# Reading a nanobody interface with ribosomal protein uL18

The target is uL18, a protein of the large ribosomal subunit. The site spans a set of strands, an adjoining loop and one side of a helix.

Target sequence: MNTKRVLRTKRKLRIRAKISGTGERPRLSVYRSNNAIEVQAIDDTKQVTVAFAHVFTKNTAGARQAGADVAKKLIELGITRVIFDRGGYRYHGVIKALADAAREGGLKF

Starting nanobody: QVQLQESGGGLVQPGSSLRLSCAASGFTFDAEYEAWVRQAPGKGPEWVSSIYVIYGYPWYATSVKGRFSISRDNPSKTLYLQMNSLRPEDSAVYYCARFELPPGHPAKVYRGQGTQVTVSS

Predicted complex (target, then binder):
């Protein structure tokens, strides 16, 4: 394999944009497990989670609760704008329910 | 052998106060967030209050704001919930939850076995 072609390919891959949160506009990162739904609002510049919700059910009602809870917490911190990072999940069902509840709670994304 | 142990629940009349405690033992690292979650019979779990441990910043569910107060004694790693002006609808099993939050990864989550609070005439 030609070394210059490998380096050029790696450079092209590095050009791809990354989703990155800040304290003023944190990244909402969603995780699902067998028995829980969780959303973290992450300031990637400081490597901290500024607000967080974890619900001990995995259904759509639990997803709505997680979205509402994290929105309430962020609003009380004076944060209204976020970046929604669905983390490779499809945007329907549980993920959509969480996002809808977060918007209803006052978050903009 | 890590453990969270809630205490302080009981049977009280409306308008009473209770203070719940949650003792943490066996953990190597301190928590980043801690919370109280409650569950009444036939209902799903309900978030009550959270605290951001480092700064002591609290959040409250609308249903308890102004009546409940969360606090933590950081040296002993003991979480508290002061519950004032208790109502029958506050009756539930109350759980403490501890969250260790590695950035960009799911939380490591721990929950105790709960303490029963019953508010009844």

Every contact and outcome here reflects a computed view of the interface, with nothing measured in a laboratory. Residues are numbered sequentially along each chain, without an antibody numbering scheme. All replacements are in the binder, and each mutant is built from and compared with the incumbent, the best design so far.

## 1. Positions 99 and 109

This mutant changes phenylalanine 99 to glycine and valine 109 to aspartate in CDR3. Phe99 rests against target Phe52 and His54, and Val109 against target His54 and Phe56. Does the mutant show enhanced predicted affinity?

No, it is greatly diminished, and no reliable pose emerges. Both replacements remove nonpolar surface, but their effects cannot be separated here.

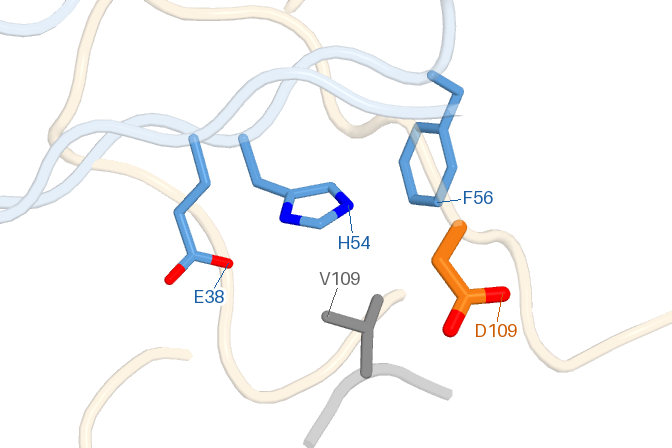
Valine 109 to aspartate, overlaid on the incumbent's pose, with the old side chain gray, the new one orange, and target Glu38, His54 and Phe56 blue. Only one of the repeated predictions is pictured each time, with dashes for its possible hydrogen bonds; the text counts only contacts that most of the models share.

## 2. Position 109

Binder Val109 lies against target His54 and Phe56. Is valine 109 to asparagine expected to enhance or reduce affinity?

It is expected to reduce it sharply. The binder's placement becomes uncertain, suggesting that a polar amide suits this aromatic patch poorly.

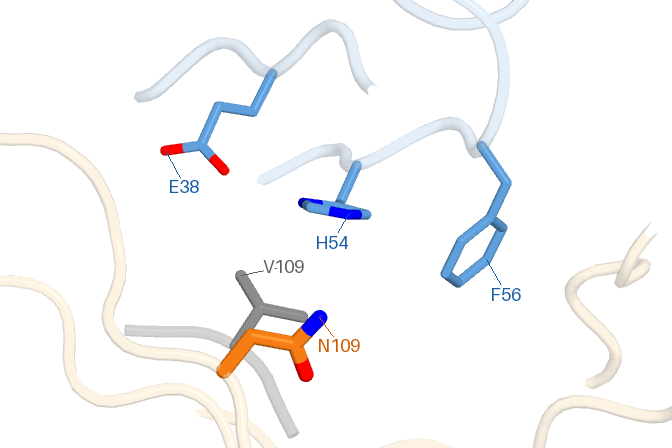
Valine 109 to asparagine, beside target Glu38, His54 and Phe56.

## 3. Positions 59, 99 and 105

The replacements are tryptophan 59 to tyrosine, phenylalanine 99 to serine and histidine 105 to tryptophan. In CDR2, Trp59 covers target Lys73, Glu76 and Leu77 and hydrogen-bonds to that lysine's backbone. Phe99 meets target Phe52 and His54, while the His105 backbone bonds to target Gln40. Is the combination predicted to be favourable or unfavourable for binding?

Strongly unfavourable. There is no dependable pose, and this mutant alone cannot show which replacement is responsible.

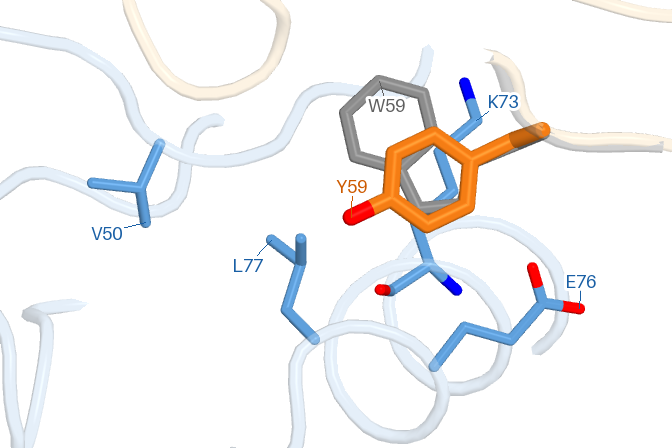
Tryptophan 59 to tyrosine, overlaid on the incumbent's pose near target Val50, Lys73, Glu76 and Leu77.

## 4. Positions 103 and 107

In CDR3, Pro103 touches target Gln47, while Ala107 touches target Phe52 and bonds through its backbone to target Glu38. Is proline 103 to leucine with alanine 107 to tyrosine worth pursuing?

No, it is predicted to bind far worse, with no convincing pose. The larger side chains may crowd the interface, or losing proline may loosen the loop.

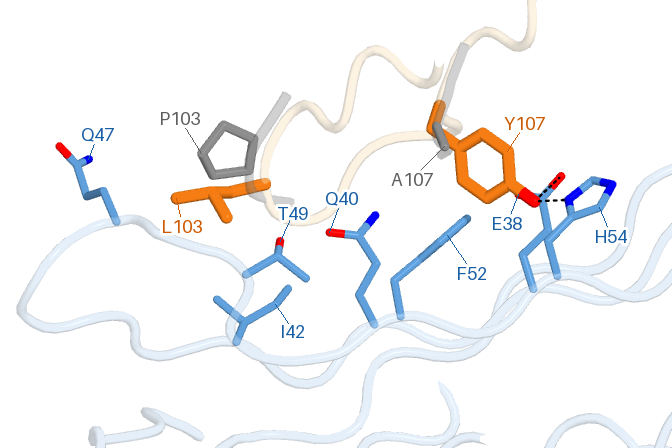
Alanine 107 to tyrosine and proline 103 to leucine, near target Glu38, Gln47 and Phe52.

## 5. Position 107

Binder Ala107 contacts target Glu38 and Phe52. Could you say whether alanine 107 to serine is a favourable change?

It is predicted to be neutral and is not kept. Serine retains both contacts and adds a side-chain hydrogen bond to target Glu38. Binder Val37 reaches target Phe56 and binder Tyr52 bonds to the target's Thr49 backbone, but binder Val109 loses target His54. Serine seems small enough to fit, though its new bond may only repay the cost of shedding water.

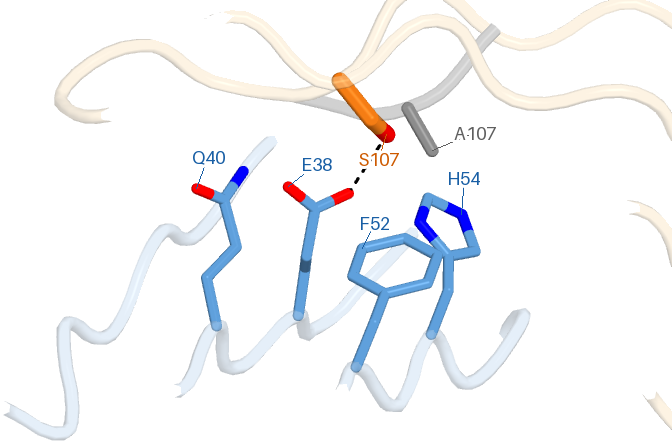
Alanine 107 to serine, beside target Glu38, Gln40, Phe52 and His54.

## 6. Position 31

Ala31 in CDR1 has no consistent target contact. Is predicted binding lost with alanine 31 to methionine?

No, it is preserved at about the same level, and the incumbent stays. Methionine only grazes target Val48, while binder Tyr33 loses its packing against target Thr49, so the effects may cancel.

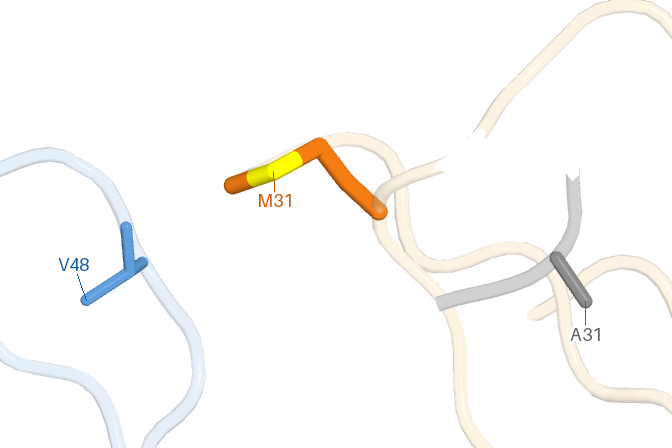
Alanine 31 to methionine near target Val48, with the old binder overlaid on the new pose.

## 7. Position 99

Binder Phe99 sits against target Phe52 and His54. Does phenylalanine 99 to serine alone enhance predicted affinity over the incumbent?

No, it is greatly diminished, leaving no trustworthy pose. A small polar residue probably cannot replace the packing between rings. This loss could by itself account for the third mutant's result.

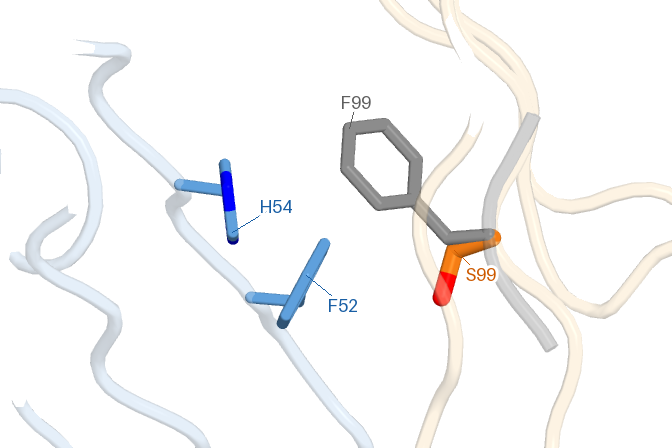
Phenylalanine 99 to serine, overlaid on the incumbent's pose beside target Phe52 and His54.

## 8. Positions 33 and 102

This mutant changes tyrosine 33 to glutamate and proline 102 to arginine. Tyr33 in CDR1 touches target Thr49 and bonds to the backbone of target Thr49 and Val50. Pro102 in CDR3 has no lasting contact. Is the pair expected to enhance or reduce affinity?

It is expected to enhance it, and this becomes the incumbent. Glu33 forms a salt bridge with target Lys73 and lies against target Phe52, while Arg102 just brushes target Gln40. Binder Ala97 and Pro103 gain contacts with target Phe56 and Val48, respectively. Charge pairing is a plausible explanation, although neither replacement is tested alone.

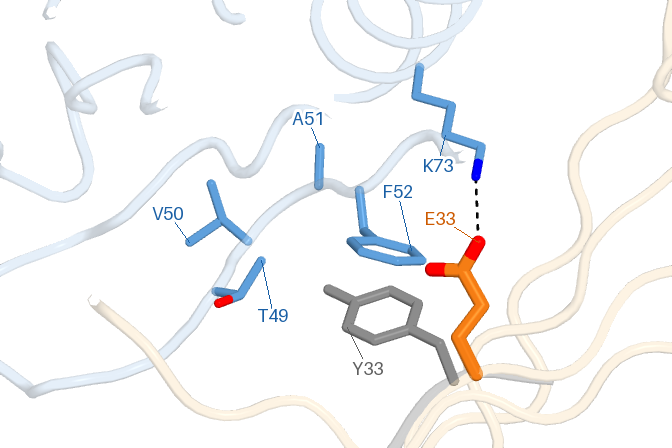
Tyrosine 33 to glutamate, near target Thr49, Val50, Phe52 and Lys73.

## 9. Position 101

Leu101 in CDR3 nestles against target Thr49 and Phe52. Is leucine 101 to tyrosine favourable or unfavourable for predicted binding?

Very unfavourable, and the pose is no longer reliable. The longer, rigid ring may not fit the space that leucine fills.

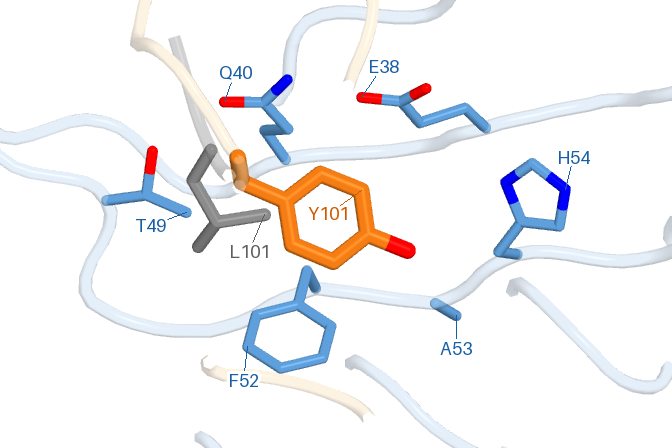
Leucine 101 to tyrosine, near target Gln40, Thr49 and Phe52.

## 10. Position 107

Binder Ala107 touches target Phe52, and its backbone bonds to target Glu38. Is alanine 107 to proline worth pursuing?

No, it is predicted to bind far worse. Proline touches both residues, but the hydrogen bond disappears, as does binder Ala97's contact with target Phe56. Proline lacks the backbone NH that alanine and serine offer, which probably explains the decline.

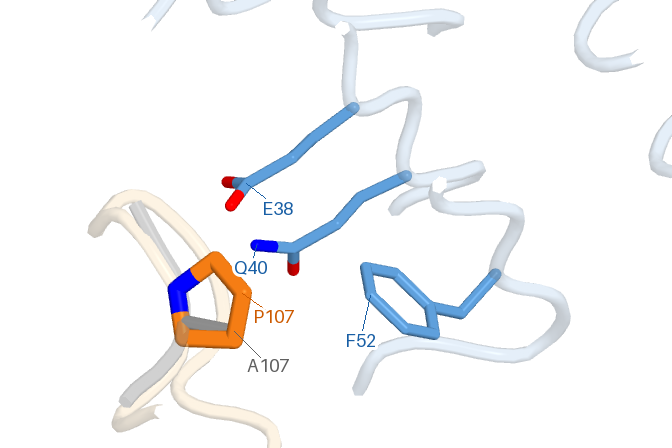
Alanine 107 to proline, beside target Glu38, Gln40 and Phe52.

## 11. Position 50

Ser50 in CDR2 hydrogen-bonds to target Lys73. Would you call serine 50 to glutamate a favourable change?

No, it is predicted to be highly unfavourable, with no settled pose. Although glutamate can pair with lysine, here it may be too long or be repelled by binder Glu33, which already engages that charge.

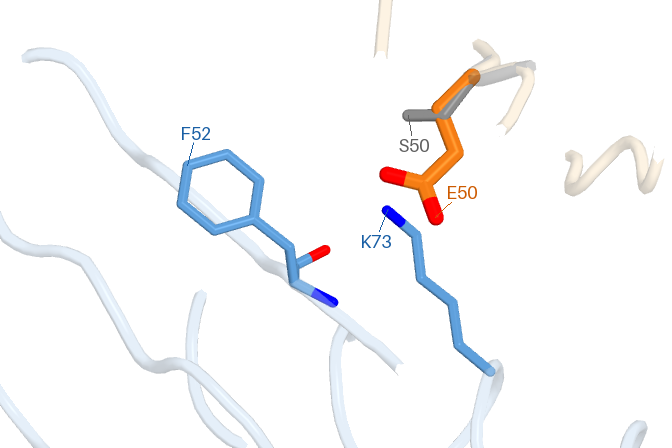
Serine 50 to glutamate, overlaid on the incumbent's pose near target Phe52 and Lys73.

## 12. Position 103

Binder Pro103 leans on target Gln47 and Val48. Is predicted binding lost with proline 103 to aspartate?

Yes, it declines steeply, and the binder cannot be placed with confidence. Aspartate may relax the loop while bringing a charge against partly nonpolar surface.

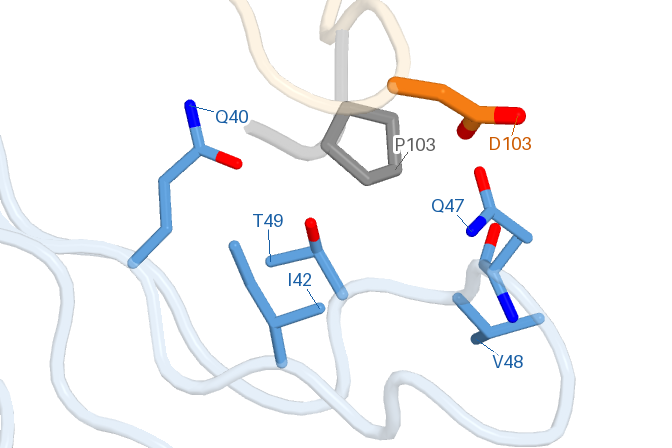
Proline 103 to aspartate, near target Ile42, Gln47 and Val48.

## 13. Positions 105, 106 and 109

The replacements are histidine 105 to glutamine, proline 106 to alanine and valine 109 to leucine. The His105 backbone bonds to target Tyr31 and Gln40, Pro106 touches target Tyr31, and Val109 meets target His54 and Phe56. Does this mutant show enhanced predicted affinity?

No, it is diminished. Gln105 keeps only the bond to target Gln40, Ala106 still touches target Tyr31, and Leu109 scarcely reaches target Phe56. Binder Tyr52 gains contact with target Thr49, but binder Ala97 and Arg111 lose target Phe56, and binder Pro103 loses target Gln47. CDR3 seems to sit less snugly, though no single replacement can be blamed.

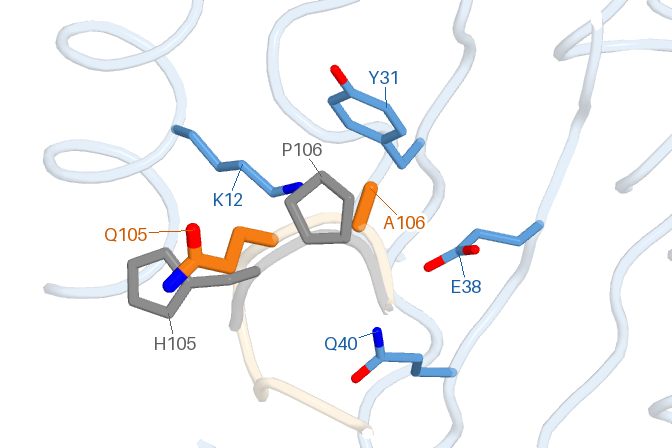
Histidine 105 to glutamine and proline 106 to alanine, near target Tyr31, Glu38 and Gln40.

## 14. Position 99

Binder Phe99 contacts target Phe52 and His54. Is phenylalanine 99 to tyrosine expected to enhance or reduce affinity?

It is expected to enhance it, and the replacement is carried forward. Tyrosine keeps the ring and the same partners, so the contacts do not explain the gain.

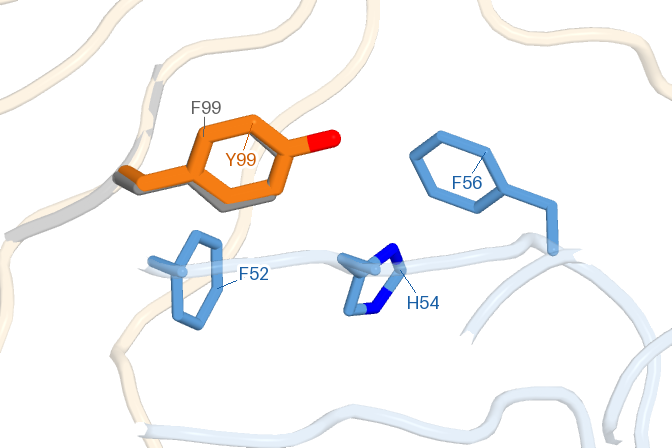
Phenylalanine 99 to tyrosine, beside target Phe52, His54 and Phe56.

## 15. Positions 33, 104 and 105

This mutant changes glutamate 33 to isoleucine, glycine 104 to tyrosine and histidine 105 to leucine. Glu33 engages target Lys73 and Phe52, while the other two bond through their backbones to target Tyr31 and Gln40. Is the set predicted to be favourable or unfavourable?

Strongly unfavourable, with no credible pose. Losing the salt bridge or distorting the turn at glycine could each contribute.

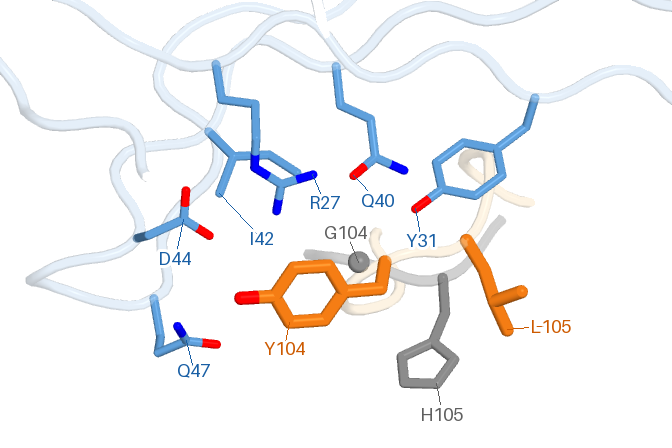
Glycine 104 to tyrosine and histidine 105 to leucine, overlaid on the incumbent's pose near target Tyr31 and Gln40.

## 16. Position 31

Binder Ala31 still has no stable target contact. Is alanine 31 to methionine worth pursuing in this incumbent?

Yes, it is predicted to bind better and is kept. Methionine now settles against target Val48 and Thr49, and binder Tyr99 gains a hydrogen bond to target His54. The same replacement is neutral in the starting design, so the intervening changes may let it pack more fully.

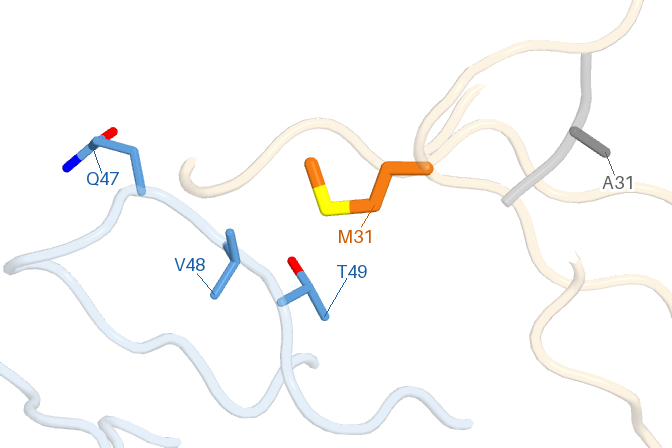
Alanine 31 to methionine near target Gln47, Val48 and Thr49, with the old binder overlaid on the new pose.

## 17. Positions 52, 55 and 58

The replacements, all in CDR2, are tyrosine 52 to leucine, tyrosine 55 to phenylalanine and proline 58 to isoleucine. Only Tyr52 has regular contacts, touching target Val50 and bonding to the target's Thr49 backbone. Could you say whether this change is favourable?

Yes, it is predicted to be favourable, and all three are kept. Leu52 retains target Val50 without the hydrogen bond, Phe55 reaches target Val48, and Ile58 makes no persistent contact. Binder Pro103 gains target Ile42, while binder Met31 loses target Val48 and binder Gly104 its bond to target Gln40. Better nonpolar packing may explain the gain, which belongs to the group.

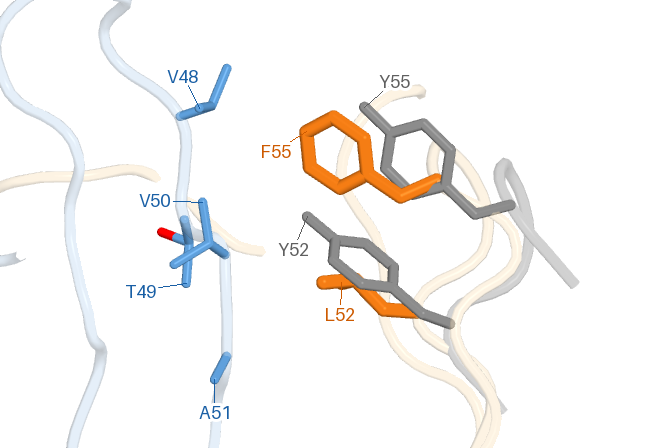
Tyrosine 52 to leucine and tyrosine 55 to phenylalanine, near target Val48, Thr49 and Val50.

## 18. Position 99

Binder Tyr99 rests on target Phe52 and His54. Is predicted binding lost on returning tyrosine 99 to phenylalanine?

No, it is about the same, and the incumbent stays. Phenylalanine keeps both partners and adds target Phe56, while binder Trp47 loses target Asp69. The ring appears to matter more than the hydroxyl, whose benefit seems to depend on context.

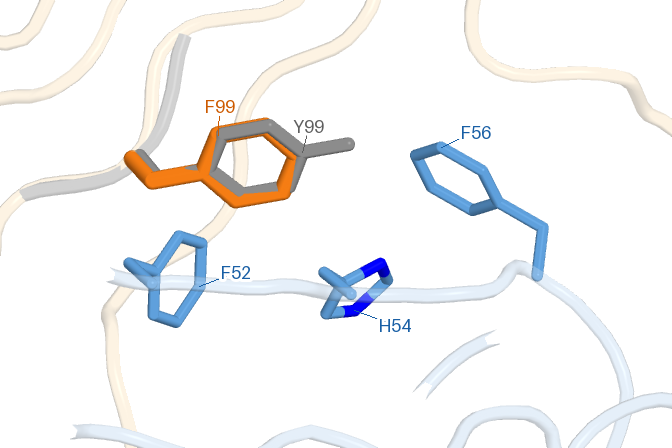
Tyrosine 99 to phenylalanine, beside target Phe52, His54 and Phe56.

## What this target wants from a binder

The best design is mutant 17, predicted to bind far better than the start and modelled with a confident interface. It carries Met31, Glu33, Leu52, Phe55, Ile58, Tyr99 and Arg102.

Final sequence: QVQLQESGGGLVQPGSSLRLSCAASGFTFDMEEEAWVRQAPGKGPEWVSSILVIFGYIWYATSVKGRFSISRDNPSKTLYLQMNSLRPEDSAVYYCARYELRPGHPAKVYRGQGTQVTVSS

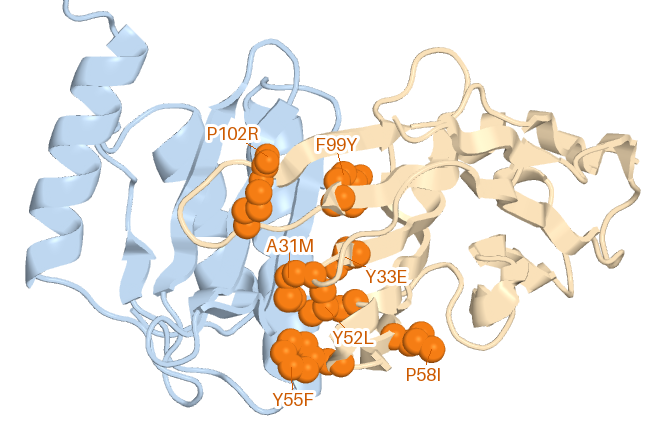
The whole final complex, with the target pale blue, the binder pale orange and side chains that differ from the start as orange spheres.

Against target Phe52, His54 and Phe56, the predictions favour an aromatic ring at binder position 99, leucine at 101 and valine at 109. Position 107 suits a small residue with a backbone NH for target Glu38. Binder residues 103 to 106 are best left intact, supplying proline packing and backbone bonds to target Tyr31 and Gln40.

On the helix, the favoured design surrounds target Lys73 with binder Glu33, Ser50, Trp47 and Trp59, combining an opposite charge, hydrogen bonds and aromatic cover. Along target Val48 to Val50, it places nonpolar side chains at binder positions 31, 52 and 55. Support for 33, 52 and 55 comes only from combined replacements, and the benefit at 31 depends on context.

The predictions argue against a small residue at binder position 99, a polar one at 109, tyrosine at 101, proline at 107, and acidic side chains at 50 or 103.